# Shaping a nanobody against a helix-turn-helix regulator

The starting design is a nanobody (VHH) that lays its binding loops, CDR1 to CDR3, across a helical face of a helix-turn-helix transcriptional regulator from Terriglobia. All structures and binding effects here are computed, and none is measured.

Target sequence: MTVPIQRDIYPNLKLRIYTSGLRQNRMAKMLGIDEAHLSKIINGFREPSEDLRARIAELLHCDSAWLFHKVFVTEESPVMDSELRPPSK

Starting nanobody: QVQLQESGGGLVQAGGSLRLSCAASGRTSDLDFVGWFRQAPGKEREFVTAINLADGDTNYADSVKGRFTISRDNAKNTAYLQMNSLKPEDTAVYYCAGFKLTYTPSLGITEYWGQGTQVTVSS

Predicted complex (target, then binder):
């Protein structure tokens, strides 16, 4: 039994960071956030603030609207034991 | 699984134009992006442009914006780079690249590269 998990992702952002040649830990340091926070943004688990979006766009020398174009996805996730879900992970 | 073949490079005078082609074969429906990168002598490979194959959205590096245009022909599985108003600093080996994004469990990228084609812009 699965349940849908819905989130927005930023495919253009992920591509641009991957191809930038900047290591993710270095990029996070330049942005003043931890690497886990940056990773969650890249993978669609956290929404960046407007200020952070602008700073990422400036760092990558890339158009912000293009970077943060959203694609909505639905993923299947197994139902956890006894229909309980853990608190946030 | 995906093979990419560039063509169309060559020598051109400053101010001239070239069109590069990138023919894709294999499991091309797996690709999420096609793009162009370039590498000048002594420099690292740099992003030029990409197109998102799902919606056709495009992005350009600032140095080429307004001069270069990426497009594709779905029927031929071919992407194109139209290069206008060429400058000596555009001299580089140009690479076609294809990318497949994965979204579970950790999001990854599979990349496919062509062999590169030389573009030389003389002053």
């Amino acid at each position: 039994m699965t349940v849908p998990i819905q989130r927005d992702i930023y495919p253009n952002l992920k591509l641009r960071i991957y191809t930038s040649g900047l290591r993710q830990n270095r990029m996070a340091k330049m942005l003043g956030i931890d690497e886990a926070h940056l990773s969650k943004i890249i993978n669609g688990f956290r929404e960046p603030s407007e200020d952070l979006r602008a700073r990422i766009a400036e760092l990558l020398h890339c158009d912000s609207a293009w970077l943060f174009h959203k694609v909505f996805v639905t993923e299947e996730s197994p139902v956890m034991d006894s229909e309980l879900r853990p608190p946030s992970k | 699984q995906v093979q990419l073949q560039e063509s169309g490079g060559g020598l051109v005078q400053a101010g001239g134009s070239l069109r590069l082609s990138c023919a894709a074969s294999g499991r091309t429906s797996d690709l999420d992006f096609v793009g162009w990168f370039r590498q000048a002598p002594g420099k690292e490979r740099e992003f030029v442009t990409a197109i998102n194959l799902a919606d056709g959205d495009t992005n350009y590096a600032d140095s080429v914006k307004g001069r270069f245009t990426i497009s594709r022909d779905n029927a031929k599985n071919t992407a194109y780079l139209q290069m206008n108003s060429l400058k000596p600093e555009d001299t580089a080996v140009y690479y076609c690249a294809g990318f497949k994004l994965t979204y579970t469990p950790s999001l990854g990228i599979t990349e496919y590269w062509g062999q590169g084609t030389q573009v030389t812009v003389s002053s």

Numbering runs sequentially along each chain, without an antibody scheme. The binder's Phe33, Phe37, Phe99 and Leu101 cover a patch formed by the target's Pro11, Asn12, Leu15 and Thr19. Further along CDR3, Tyr103, Leu107, Ile109 and Glu111 meet the target's Ile9, Lys14, Tyr18 and Asn43. From CDR2, Asn52 and Asp55 hydrogen-bond to the target's Asn12 and His69, while Asn59 rests on its Trp66.

## Round 1: L101Y

Here L101Y lowers predicted binding. The CDR3 leucine sits against the target's Pro11, and with tyrosine the complex has no reliable modelled arrangement. A rigid ring may fit this spot less well than leucine's branched chain.

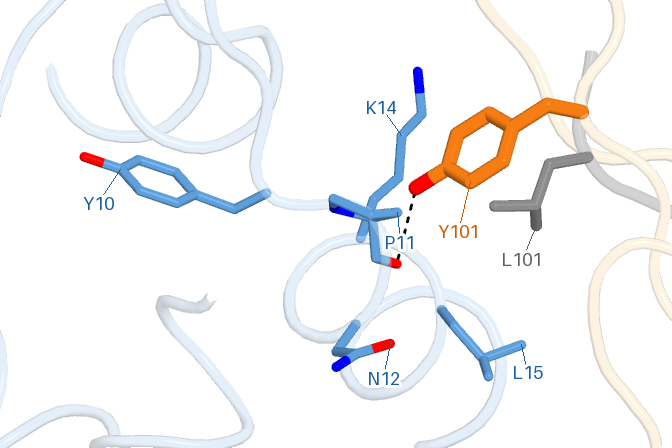
L101Y near the target's Pro11 and Lys14, with the old side chain gray, the new one orange and target residues blue. Here and below, any dashes link polar atoms that lie close in one sampled model; the text counts only contacts that most of the models share.

## Round 2: N52F, D57E and I109L

Together, N52F, D57E and I109L decrease the binder's predicted affinity. Beforehand, Asn52 hydrogen-bonds to the target's Asn12, Asp57 only skims the surface, and Ile109 lies on the target's Lys14 and Tyr18. The variant cannot be placed with confidence. Phenylalanine cannot make asparagine's hydrogen bond, but any of the three swaps could be responsible.

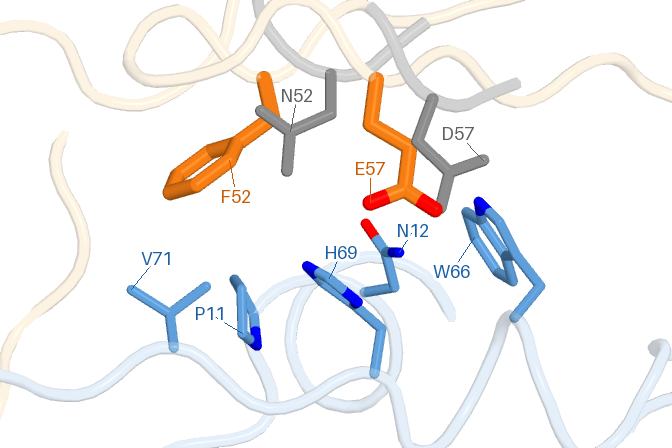
N52F and D57E near the target's Asn12, Trp66 and His69.

## Round 3: D57F

For D57F, predicted binding is about steady. The new CDR2 ring settles on the target's Trp66, which aspartate only grazes, while the binder's Phe99 loses the target's Thr19. The two effects may offset each other, and the starting design stays.

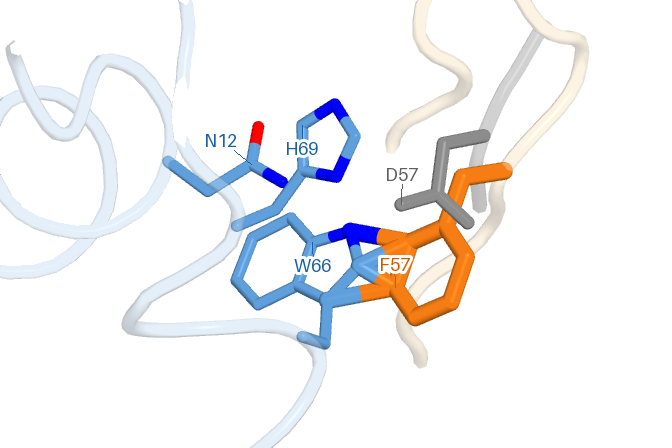
D57F near the target's Asn12, Trp66 and His69.

## Round 4: S106D

After S106D, the binder is predicted to bind more tightly, and this becomes the best design so far. Neither side chain at this CDR3 position holds a lasting target contact. Elsewhere, the binder's Leu101 and Tyr103 gain the target's Lys14 and Asn43, respectively, while Glu111 lets go of its Tyr18. Aspartate may influence the loop's shape, but its own contacts do not explain the gain.

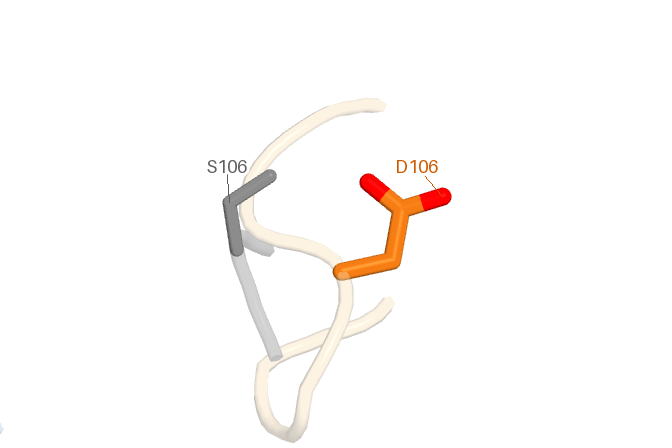
S106D, with no target residue close enough to draw.

## Round 5: Y103S

The Y103S variant is predicted to engage the target less strongly than the best design so far. Tyr103 spreads over the target's Ile9, Lys14 and Asn43, and its backbone hydrogen-bonds to the target's Arg7. Serine leaves the binder's placement uncertain, perhaps because it offers so little nonpolar surface.

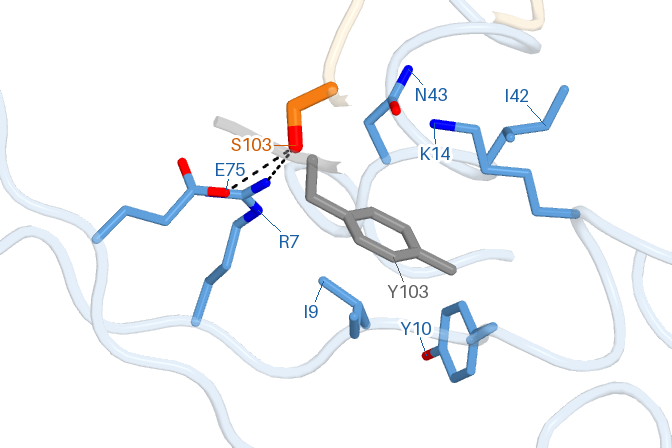
Y103S near the target's Arg7, Ile9, Lys14 and Asn43.

## Round 6: L101K, Y103F and L107H

The variant with L101K, Y103F and L107H is expected to bind far less tightly than the best design so far. The original CDR3 trio covers the target's Ile9, Pro11, Lys14 and Asn43, and no dependable arrangement emerges without it. Replacing two leucines with polar residues is a plausible cause, though the swaps cannot be separated.

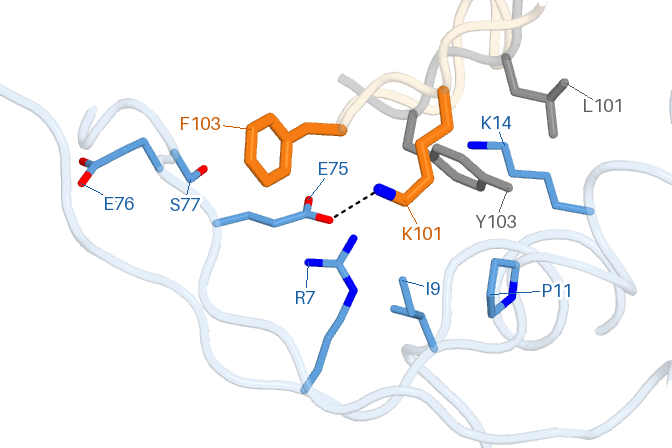
Y103F and L101K near the target's Ile9, Pro11 and Lys14.

## Round 7: L101F

Here L101F lowers predicted binding. Leucine touches the target's Pro11 and Lys14, whereas phenylalanine trades Pro11 for Leu15. The binder's Glu111 regains the target's Tyr18, evidently without compensating. As with tyrosine, the ring seems a poorer fit.

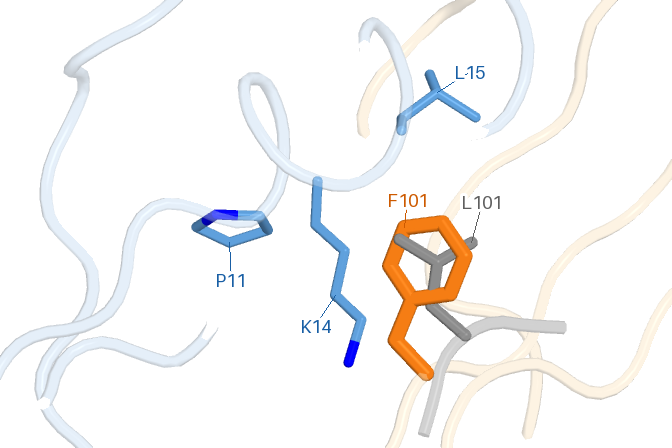
L101F near the target's Pro11, Lys14 and Leu15.

## Round 8: Y103V

Within the binder, Y103V greatly increases predicted affinity and is carried forward. Valine gives up tyrosine's contacts with the target's Arg7, Ile9, Lys14 and Asn43 and nestles against its Val73, on a strand.

The binder's Pro105 backbone now bonds to the target's Arg7, Asp106 reaches its Asn43, and Asn52 bonds to its Asn12, although Thr102 loses a backbone bond to its Lys14. A compact side chain may let CDR3 settle differently while keeping a nonpolar anchor that serine lacks.

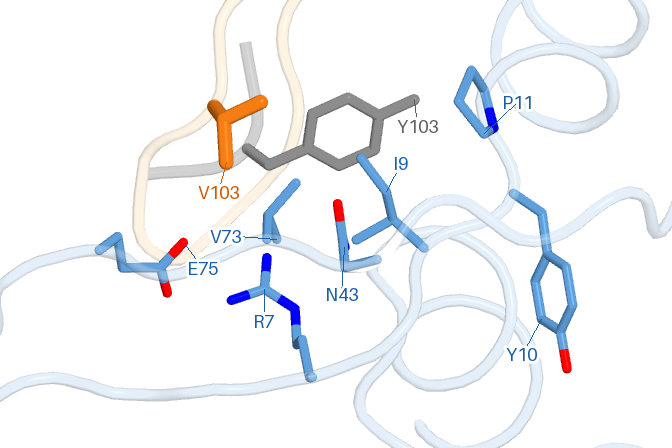
Y103V near the target's Arg7, Ile9, Asn43 and Val73.

## Round 9: E111P

For E111P, predicted binding is essentially unchanged, so the swap is not kept. In the best design so far, this CDR3 glutamate again touches and hydrogen-bonds to the target's Tyr18. Proline keeps only the packing, and the binder's Phe99 joins it on the ring. The hydrogen bond appears replaceable.

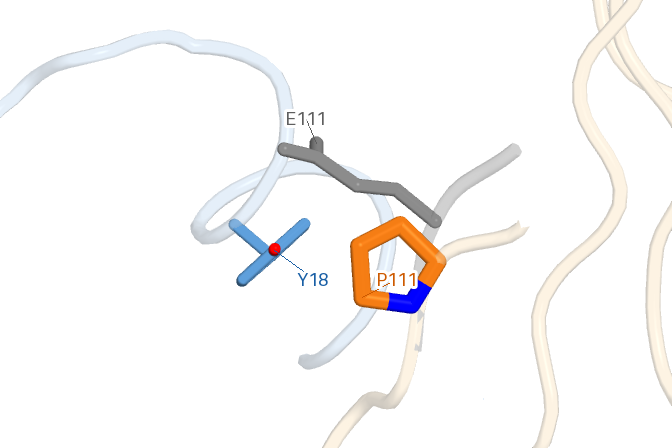
E111P beside the target's Tyr18.

## Round 10: T104G, P105R and E111P

After T104G, P105R and E111P, the binder is expected to bind more tightly, and all three are kept. Positions 104 and 105 retain their backbone bonds to the target's Arg7. Arg105 also lies along the target's Ile5 and Phe45 and adds a backbone bond to its Glu75. Pro111 and Phe99 share the target's Tyr18.

The binder's Val103 now pairs backbone to backbone with the target's Glu76, and Asp106 hydrogen-bonds to its Asn43, while Leu101 loses its Lys14. Glycine's flexibility and arginine's reach may help the loop follow the target's strands. E111P alone makes little difference, which points toward the other two without singling out either.

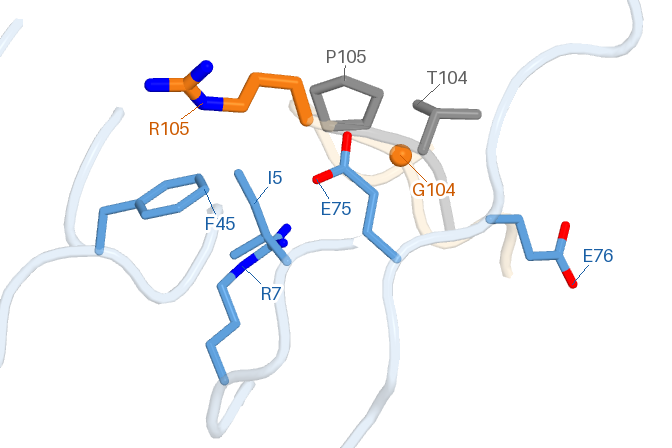
P105R and T104G near the target's Ile5, Arg7, Phe45 and Glu75.

## Round 11: L101Y

The L101Y variant is now predicted to engage the target far less strongly than the best design so far. Tyrosine keeps leucine's contact with the target's Pro11 and adds its Ile9. However, the binder's Val103 and Arg105 lose backbone bonds to the target's Glu76 and Arg7, and Asp57 leaves its Trp66. The ring may push the loop out of position.

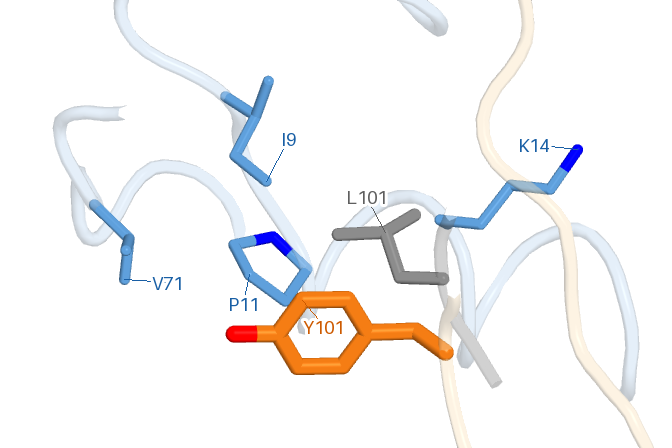
L101Y near the target's Ile9, Pro11 and Lys14.

## Round 12: F33Y

The F33Y variant is expected to bind about as well as the best design so far, and is not adopted. In CDR1, Phe33 covers the target's Pro11, Asn12 and Leu15. Tyrosine stays on Leu15 and hydrogen-bonds to the other two. Meanwhile the binder's Asn52, Asp57 and Leu101 lose the target's Asn12, Trp66 and Pro11, respectively, suggesting an even exchange.

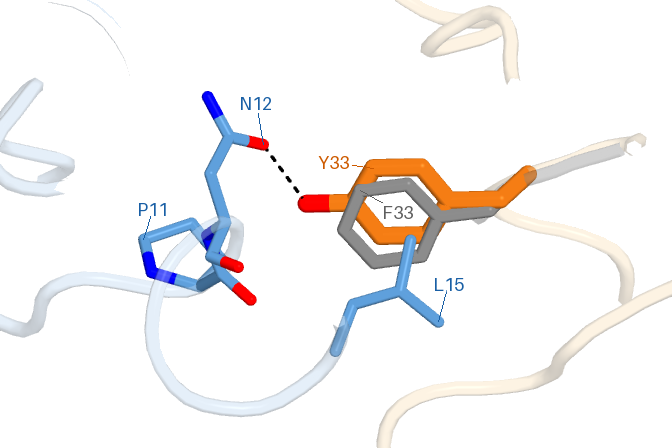
F33Y near the target's Pro11, Asn12 and Leu15.

## Round 13: V103A

Here V103A lowers predicted binding. Alanine only brushes the target's Val73 and Glu75, without valine's packing or its backbone bond to the target's Glu76. The binder's Leu101 regains the target's Lys14, but alanine seems too small to anchor the loop.

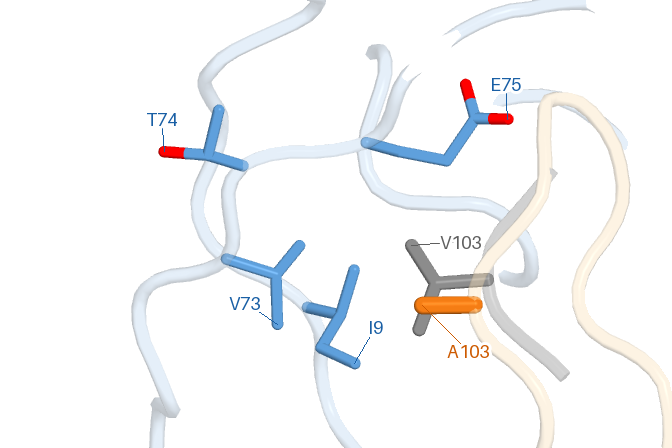
V103A near the target's Val73 and Glu75.

## Round 14: A50L

Within the binder, A50L leaves predicted affinity about the same and is set aside. At this CDR2 position, leucine rests against the target's Leu15, which alanine scarcely reaches. The binder's Phe33, Phe99 and Ile109 already cover that residue, so more packing may add little.

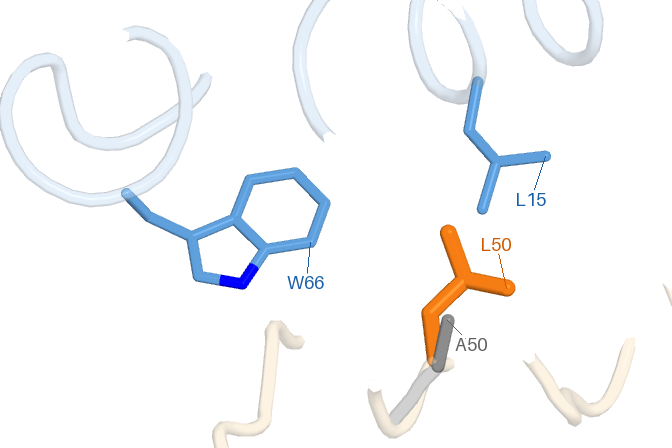
A50L near the target's Leu15 and Trp66.

## Round 15: D57G

For D57G, predicted binding is roughly steady, and aspartate stays. Glycine gives up most of the contact that Asp57 now makes with the target's Trp66. Since phenylalanine also changes little, this side chain probably contributes little.

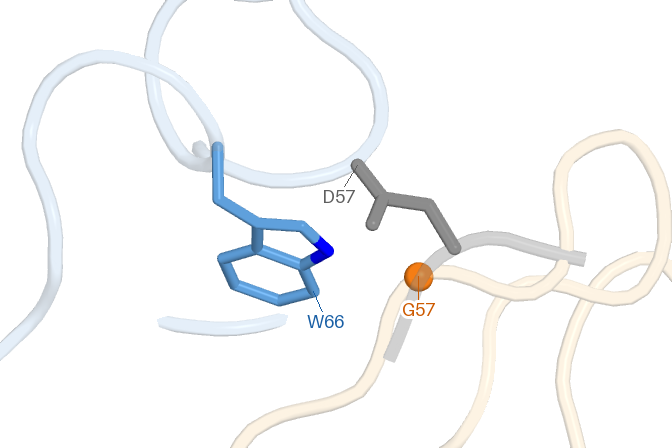
D57G beside the target's Trp66.

## Round 16: F33T, F99Y and L107A

After F33T, F99Y and L107A, the binder is predicted to bind far more loosely. The two phenylalanines flank the target's Leu15, and Leu107 lies against its Ile9, Lys14 and Asn43. The variant has no trustworthy modelled position. Shrinking two nonpolar side chains could hollow out the interface, but no single swap can be blamed.

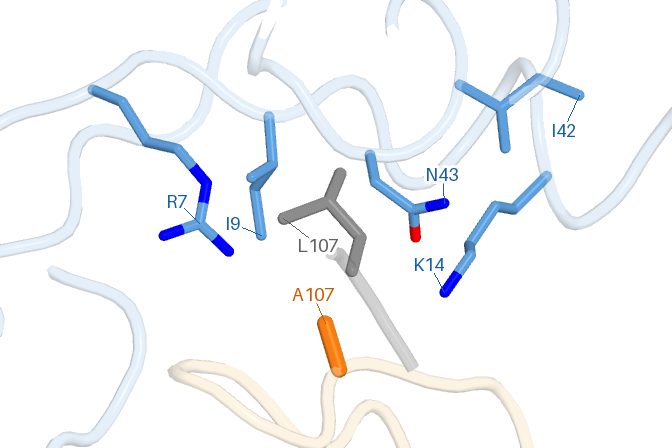
L107A near the target's Ile9, Lys14 and Asn43.

## Round 17: L107R

The L107R variant is predicted to engage the target far less strongly than the best design so far. Arginine keeps a backbone bond to the target's Lys14 and still touches its Asn43, but loses the packing on Ile9 and Lys14 and the backbone bond to Asn43. The binder's Val103 also loses the target's Val73 and Glu76, and Gly104 its Arg7. A long, positive side chain probably suits this partly nonpolar site poorly, especially near the target's Lys14 and Arg7.

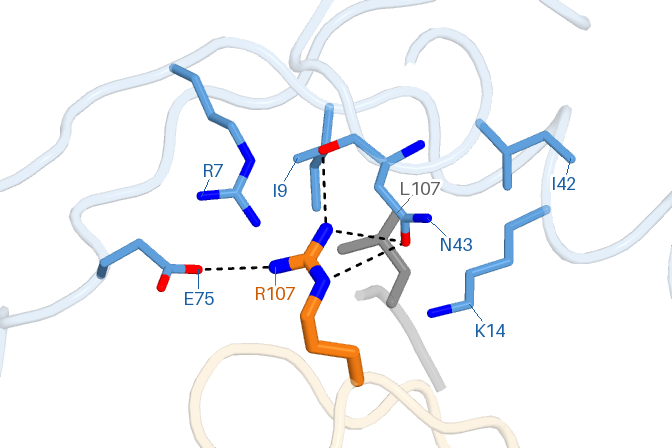
L107R near the target's Arg7, Ile9, Lys14 and Asn43.

## Round 18: L101F

The L101F variant is expected to bind far less tightly than the best design so far. Phenylalanine adds the target's Lys14 and Leu15 to leucine's Pro11 contact, yet the binder's Asn52 and Asp57 lose the target's Asn12 and Trp66. Extra bulk here may shift the binder at CDR2's expense.

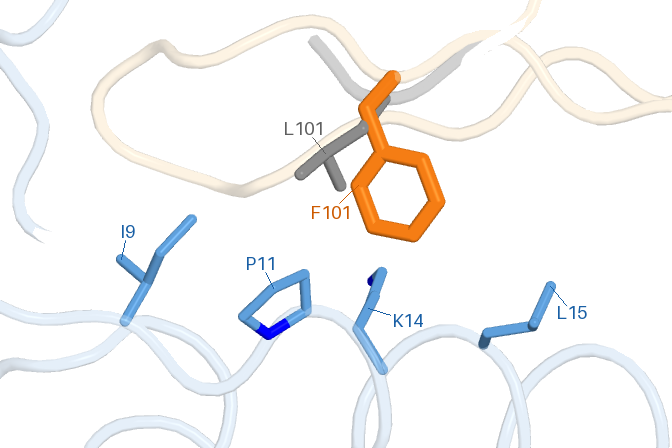
L101F near the target's Pro11, Lys14 and Leu15.

## The resulting design

The best design overall comes from round 10 and carries Y103V, T104G, P105R, S106D and E111P, all in CDR3. It is predicted to bind far better than the start, with a confidently modelled interface.

Final nanobody: QVQLQESGGGLVQAGGSLRLSCAASGRTSDLDFVGWFRQAPGKEREFVTAINLADGDTNYADSVKGRFTISRDNAKNTAYLQMNSLKPEDTAVYYCAGFKLTVGRDLGITPYWGQGTQVTVSS

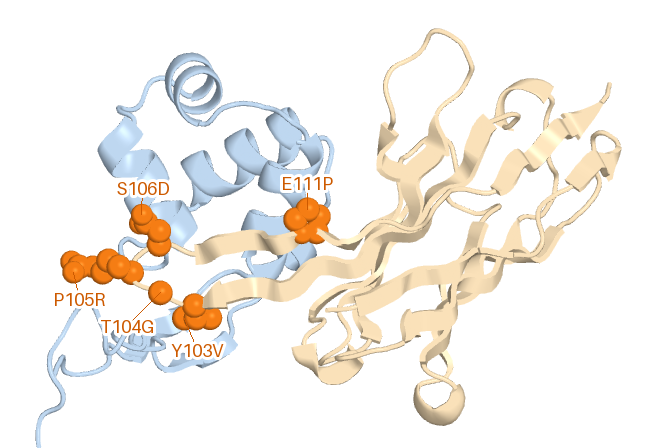
The final complex, with the target pale blue, the binder pale orange and side chains that differ from the start as orange spheres.

## What this target wants from a binder

The predictions favor nonpolar cover for the target's helical face. The binder's Phe33, Phe37, Phe99, Ile109 and Pro111 supply it around the target's Leu15, Tyr18 and Thr19, with tyrosine tolerated at 33. Leucine is preferred at binder position 101, against the target's Pro11, and at 107, against its Ile9, Lys14 and Asn43.

They also favor a CDR3 that bonds through its backbone to the target's Arg7, Glu75 and Glu76. Binder position 103 does best with valine, compact but large enough to meet the target's Val73. Gly104 and Arg105 are supported only as part of a combination, and Asp106 adds a hydrogen bond to the target's Asn43.

The swaps to avoid, by these predictions, are aromatic rings at binder position 101, arginine at 107, and serine or alanine at 103. Extra packing from positions 50 and 57 brings no clear gain.